The binder, a helical minibinder of 71 residues, covers a surface made mostly of loops on a peptidase inhibitor family I36 protein from an unclassified Streptomyces. This surface combines basic side chains, a tyrosine and a nonpolar stretch near the C-terminus.

Target: MRKFWPMVAVGMAAAFLPVAAPQTTAAQELCPPGKFCLFENSNGRGHWASYTSATADVRRQGLTAARADLNASKHAWCLWSQPNYKGTKKVLPRSNQGLHNLGGSFLSAASASTPLC

Starting binder: VEERLEALKKADWDKMSDKELAKASAELLEAAGVPDALDAIDYLEEQLKKKDKKTFMEQFFESVEDLIEEQ

In silico complex, binder last:
Amino acid sequence: MRKFWPMVAVGMAAAFLPVAAPQTTAAQELCPPGKFCLFENSNGRGHWASYTSATADVRRQGLTAARADLNASKHAWCLWSQPNYKGTKKVLPRSNQGLHNLGGSFLSAASASTPLC
Amino acid sequence: VEERLEALKKADWDKMSDKELAKASAELLEAAGVPDALDAIDYLEEQLKKKDKKTFMEQFFESVEDLIEEQ
């Protein structure tokens, strides 16, 4: 059973709106607290995955690449343009306030809590 | 995982090649729960070649300890 983010449910407001609830808003609320989320599309649509510590290759979770992030974790994260922590590195600060366009395509990531970042 | 951490701390790093040490370090990350950690071996080897081996390993152990504490 798919977890509902908090009550987007929604509850009642969605009472008859099946809905067509704005997917952009739902996408931003999909990232569980404490997780680092990566999105295939820069607008947060499409495949996405959540991570706790690292991924050597986001394609293992079905993304063609990471193009946006939502960092609900308490750590900064490093991203690399190639799998296996190679290529161009980008450092994301701890805690951003919403979906961010990464401005590129990234394939691996690691939390600053790991020695990989 | 703590047993592997202590064993690597006590190993003679100067008698290990950079690849051997990178592999042992990646295995420690795997034991600490990092997904697909063995895919980091080449990256870790590159870091060991760029940095002072002792300094890198000491910082590596601090990060692993923090990682374990947080889980």

Nothing here is measured: all structures and outcomes are computed predictions. Mutations are always in the binder, and each mutant is made from the running best, initially the starting binder.

## Mutant 1

Before I order P35Q, D36E, D39E and E70A together, are they predicted to hurt binding?

Yes, predicted binding suffers. Both new glutamates keep salt bridges to target R60, and Q35 and E36 add hydrogen bonds. However, A70 gives up target K74 and H75, and the bridge to target K86 disappears. These losses may outweigh the gains.

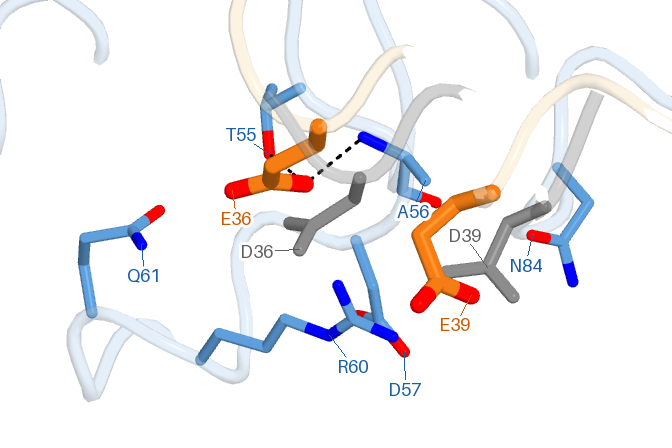
D36E and D39E near target T55, A56 and R60, with old side chains gray, new ones orange and target residues blue. Dashes in these pictures mark polar contacts in a single prediction; the text follows the consensus of the predictions, so the two can differ.

## Mutant 2

Following D39Q, D42L, Y43F and E70Y, how does the binder compare with the running best?

It is predicted to bind far worse and cannot be placed reliably. The acids that paired with target R60, K86 and K74 all go at once, so no single mutation can be blamed.

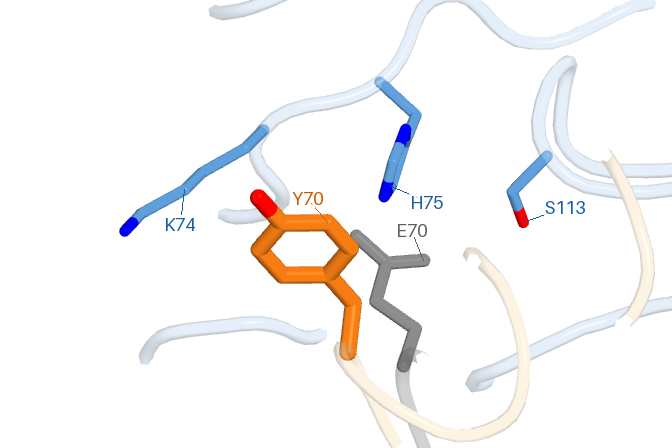
E70Y beside target K74, H75 and S113.

## Mutant 3

Plainly, does V64A help or harm binding?

It harms predicted binding greatly. Both side chains only graze target P115. Binder D42 loses its bridge to target K86, but the contacts do not clearly explain so large a drop.

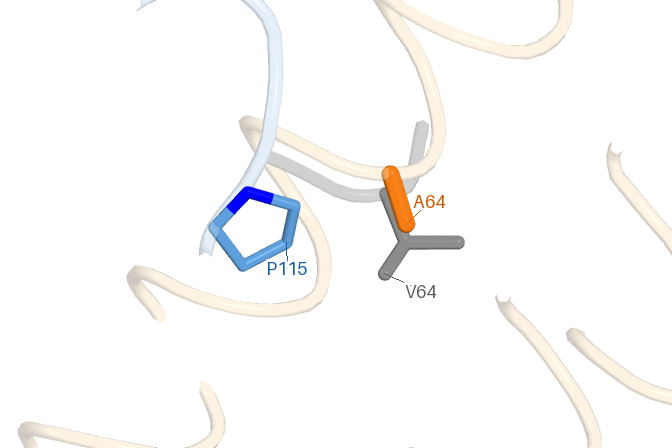
V64A beside target P115.

## Mutant 4

Does E70I affect how the binder binds?

It seems to: modelled binding weakens sharply. The glutamate in helix 4 forms a salt bridge with target K74 and a hydrogen bond with target H75. Isoleucine can make neither and finds no lasting contact, which probably accounts for the loss.

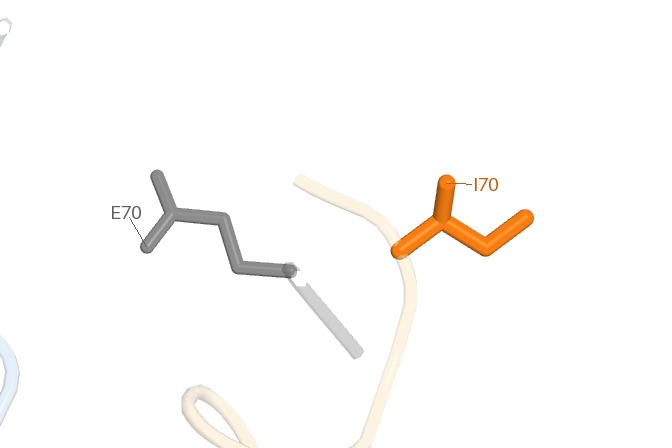
E70I, with the old binder laid onto the new pose.

## Mutant 5

Before L67M goes on the order sheet, is it expected to hurt binding?

No, it is predicted to help. Leucine in helix 4 rests against target T114, while methionine also reaches target S113 and P115. Its longer, flexible chain probably follows this loop better. This mutant becomes the running best.

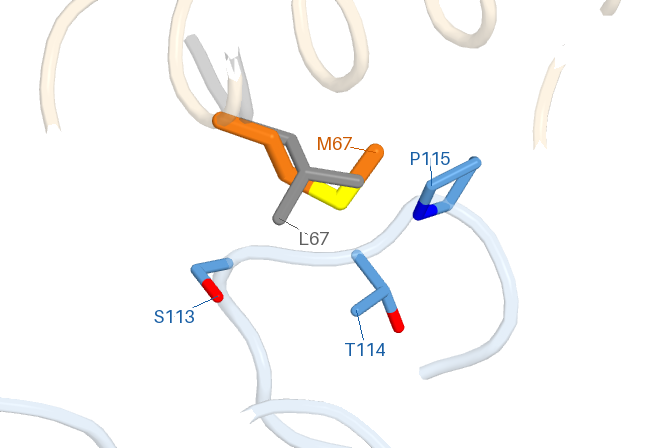
L67M beside target S113, T114 and P115.

## Mutant 6

After S63L, how does binding compare with the running best?

It is computed to be comparable. Leucine keeps serine's contact with target P115 and adds target T114, to no evident benefit. The binder retains S63.

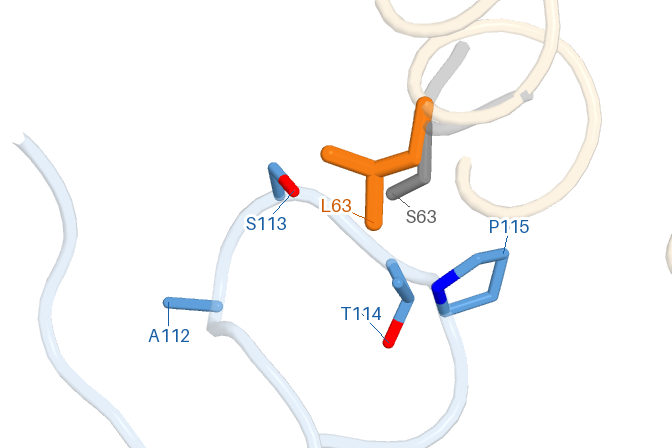
S63L beside target A112 through P115.

## Mutant 7

Does F60L help binding or harm it?

It does severe harm in the prediction. Phenylalanine in helix 4 lies against target P115, and with leucine no dependable binding arrangement emerges. Aromatic rings pair well with proline, and the smaller leucine may be unable to replace that surface.

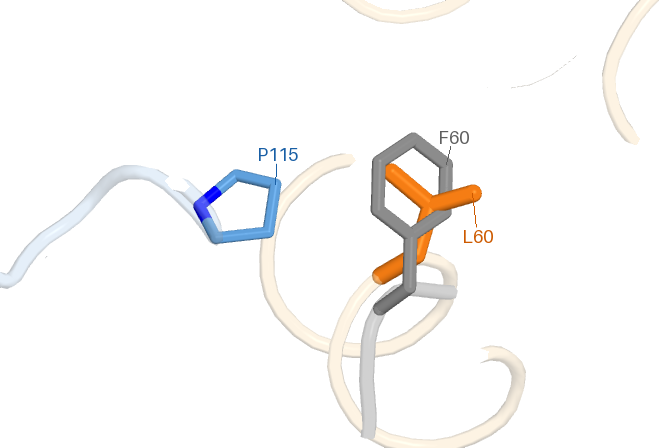
F60L near target P115, with the mutant laid onto the earlier pose.

## Mutant 8

Does M67T make a difference to binding?

Apparently so: predicted binding is far weaker, and the binder's placement becomes uncertain. Short, branched threonine probably cannot span target S113 through P115 as methionine does.

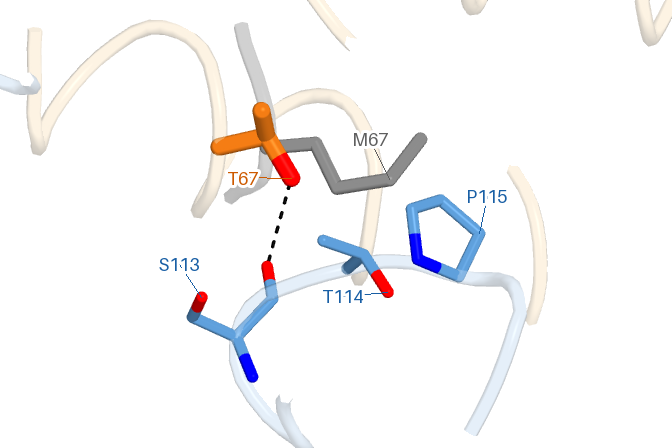
M67T beside target S113, T114 and P115.

## Mutant 9

If I order D36E, D42E, L44I and F60A together, should I expect binding to suffer?

Yes, predicted binding suffers badly, with no trustworthy complex. F60A removes the ring that meets target P115, making it a likely cause given F60L, though the more conservative mutations may contribute.

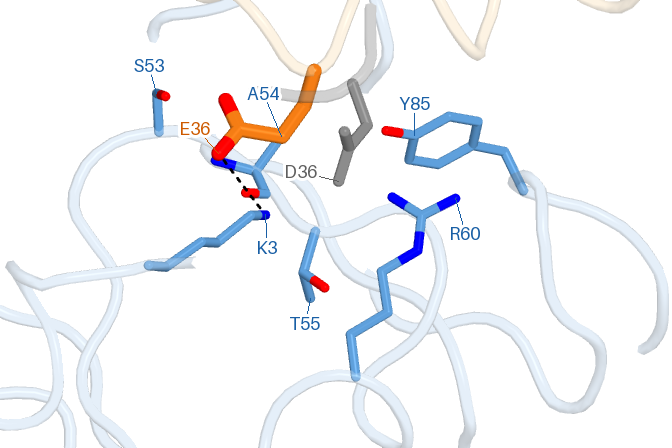
D36E near target T55, R60 and Y85.

## Mutant 10

With L29F, D39E, Y43F and L44F, how does the binder compare with the running best?

Its modelled binding is far worse, and its position is unresolved. Both original leucines touch target L116, so bulkier rings might crowd that residue, but their effect is not isolated.

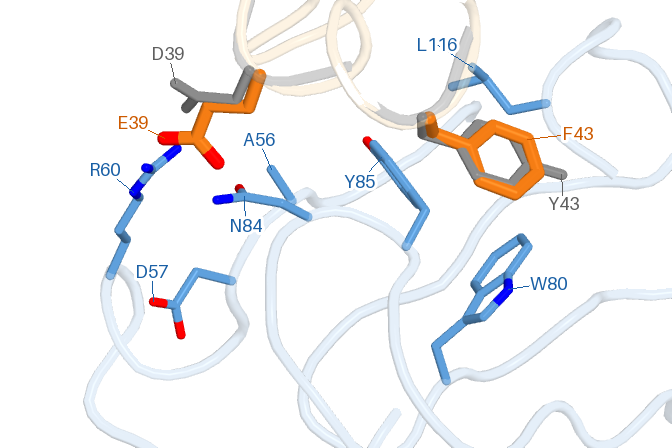
Y43F and D39E near target R60, Y85 and L116, with the mutant laid onto the earlier pose.

## Mutant 11

Is P35A a help or a harm to binding?

Neither, really, by prediction. Proline in this binder loop only brushes target S53 and A54. Alanine gains a backbone hydrogen bond to target S53, and binder D36 shifts its packing from target R60 to T55 and A56. The mutation is not kept.

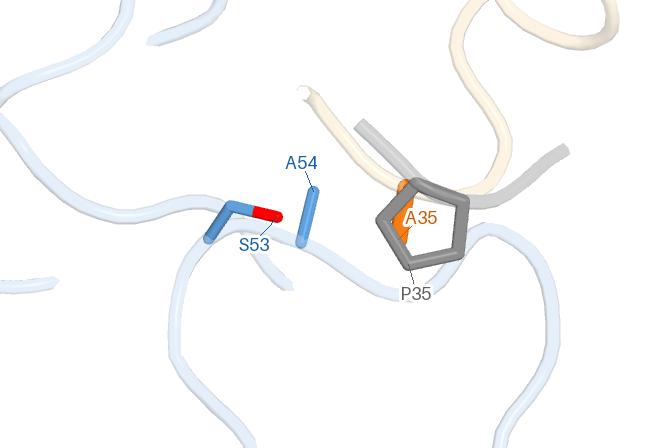
P35A beside target S53 and A54.

## Mutant 12

Does D39S affect binding to the target?

It doesn't appear to in the model. Aspartate in helix 3 touches target A56 and pairs with target R60, whereas serine hardly reaches either. Binder D36 also pairs with that arginine, perhaps making this bridge dispensable. The running best keeps D39.

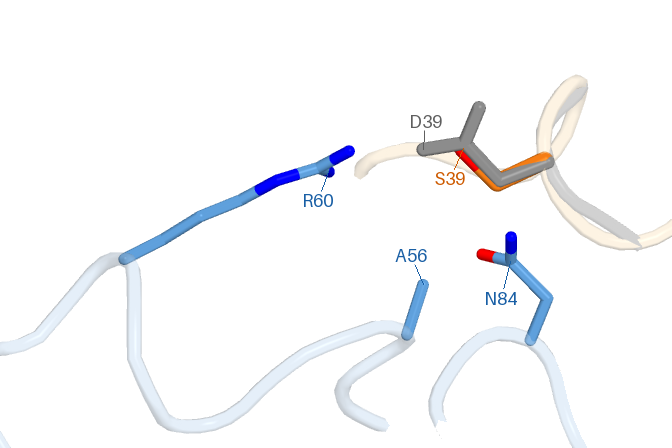
D39S near target A56, R60 and N84.

## Mutant 13

Before I order D42F, does it hurt binding?

Yes, predicted binding suffers. A salt bridge from helix 3 to target K86 becomes simple packing, and binder D36 stops packing against target R60. A ring probably suits the charged lysine less well than an acid does.

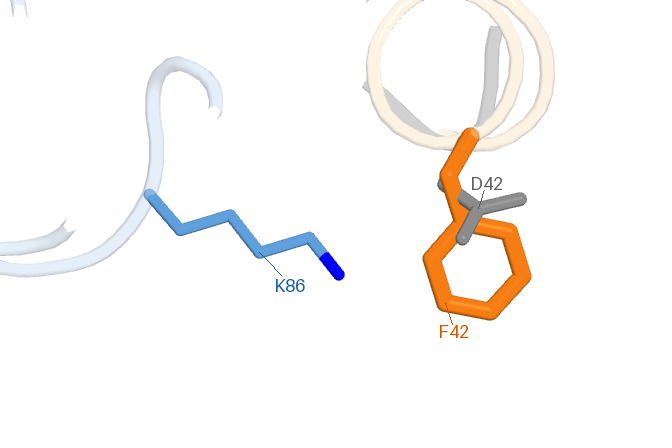
D42F beside target K86.

## Mutant 14

Following R4K, E30D, E46D and V64A, how does the binder compare with the running best?

It is predicted to bind better, and all four mutations carry forward. Only position 64 even grazes the target, at P115. Elsewhere, binder D36 and S63 gain hydrogen bonds to the backbone of target A56 and T114, respectively, suggesting an indirect adjustment. V64A is harmful alone in the starting binder, so its effect may depend on context, and no single mutation earns the credit.

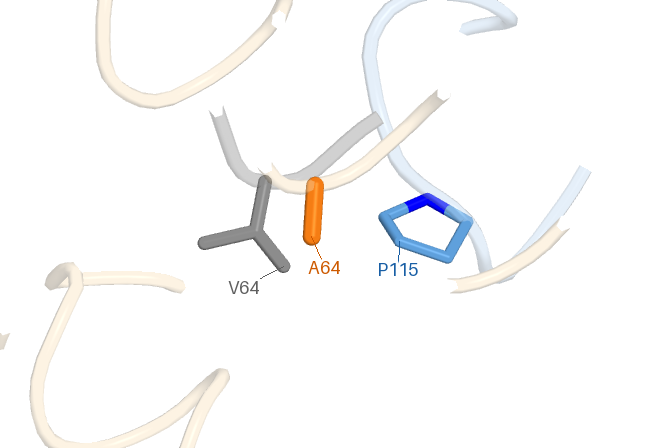
V64A beside target P115.

## Mutant 15

Put plainly, does M67K help or harm?

It harms computed binding greatly. Lysine loses methionine's packing along target S113 through P115, and binder E70 loses its bridge to target K74. A positive charge seems a poor substitute for nonpolar surface here.

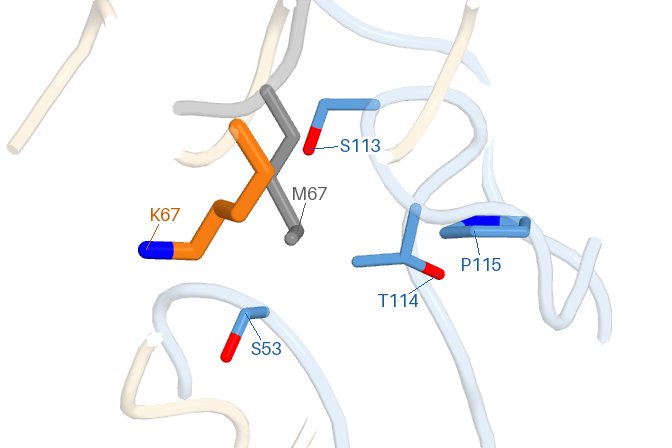
M67K near target S53, S113, T114 and P115.

## Mutant 16

Does F61L change how the binder binds?

It seems to: predicted binding improves, and this mutant becomes the running best. Neither residue makes lasting contact with the target, and binder S63 loses its hydrogen bond to target T114, so the contacts leave the gain unexplained.

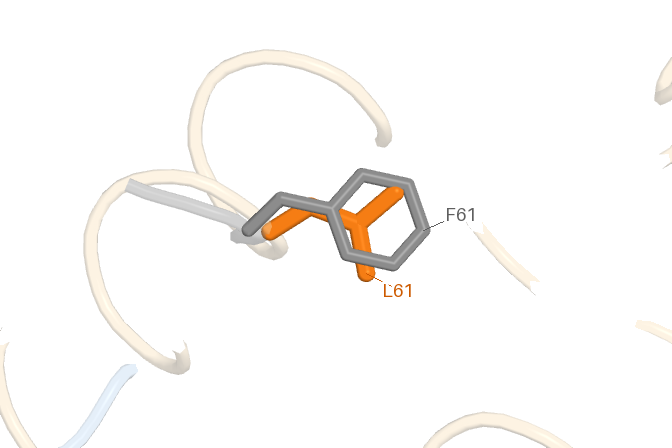
F61L in close-up.

## Mutant 17

Should I expect F60W to hurt binding if I order it?

Yes, modelled binding suffers. Tryptophan still lies against target P115, so no lost contact explains the result. Since leucine also fares poorly, the site may favor phenylalanine's particular size and shape.

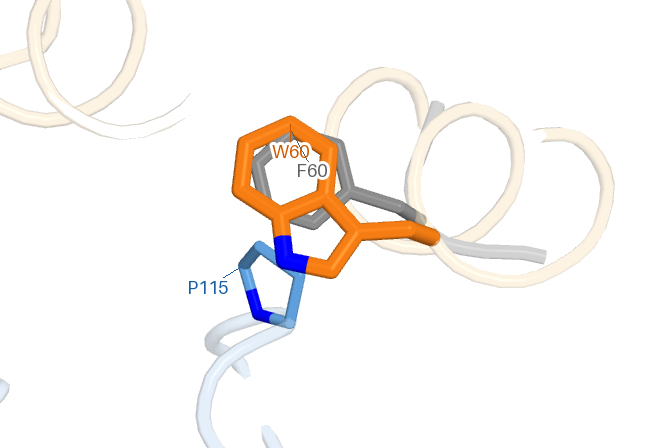
F60W beside target P115.

## Mutant 18

After A40E, Y43W, L44I and E70M, where does binding stand against the running best?

It is predicted to be far worse, with no reliable placement. Charge and bulk arrive beside target Y85, and methionine cannot replace glutamate's hydrogen bond to target H75. Any of the mutations could contribute.

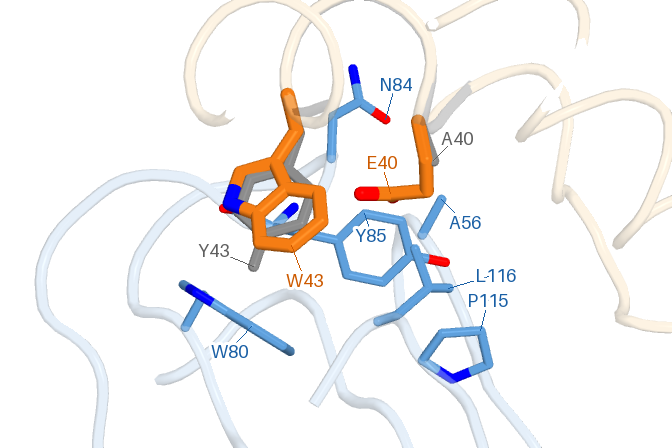
Y43W and A40E near target W80, Y85 and L116, with the mutant laid onto the earlier pose.

## Mutant 19

Together, do L29V, Y43E, S63K and M67R help or harm binding?

They harm predicted binding severely. Binder positions 29 and 43 both let go of target L116, and R67 keeps only target T114. New contacts, including a hydrogen bond from binder K63 to the backbone of target C117, apparently cannot make up for the lost nonpolar packing.

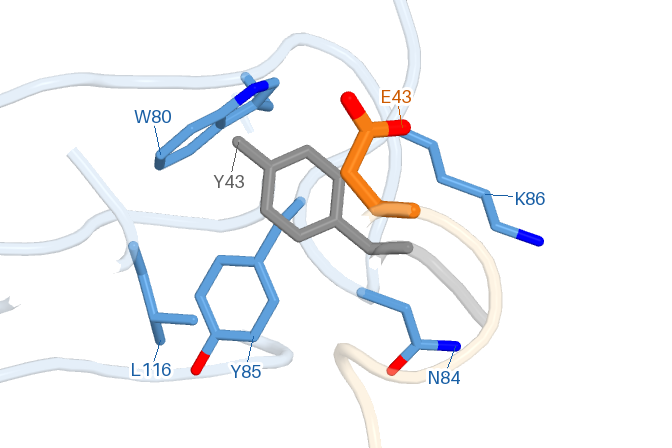
Y43E near target W80, Y85 and L116.

## What the target wants

The best design overall is mutant 16, which carries R4K, E30D, E46D, F61L, V64A and L67M. It is predicted to bind far better than the starting binder, with a confidently modelled interface.

Final binder: VEEKLEALKKADWDKMSDKELAKASAELLDAAGVPDALDAIDYLEDQLKKKDKKTFMEQFLESAEDMIEEQ

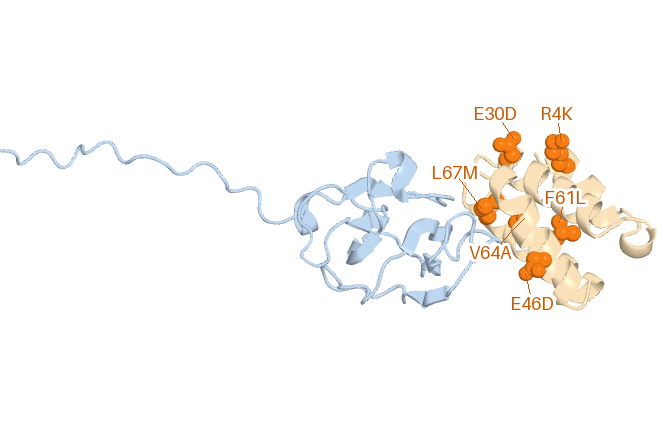
The final complex, with the target pale blue, the binder pale orange and side chains that differ from the start as orange spheres.

The predictions favor well-fitted nonpolar side chains around target S113 through L116. The clearest preferences are phenylalanine at binder position 60 and methionine at 67. Binder L29, A40 and Y43 complete the cover over target P115, L116 and Y85, with Y43 also hydrogen bonding to the target backbone, though these positions are only mutated in groups.

Among polar contacts, the predictions favor glutamate at binder position 70, facing target H75, and aspartate over phenylalanine at 42. Binder D36 holds target R60 and the backbone of target A56, while binder positions 35, 39 and 63 each tolerate the single mutation tried.

The predictions argue against leucine or tryptophan at binder position 60, a short polar or positively charged side chain at 67, and a nonpolar one at 70. Positions away from the interface deserve attention too, since they can change predicted binding without touching the target.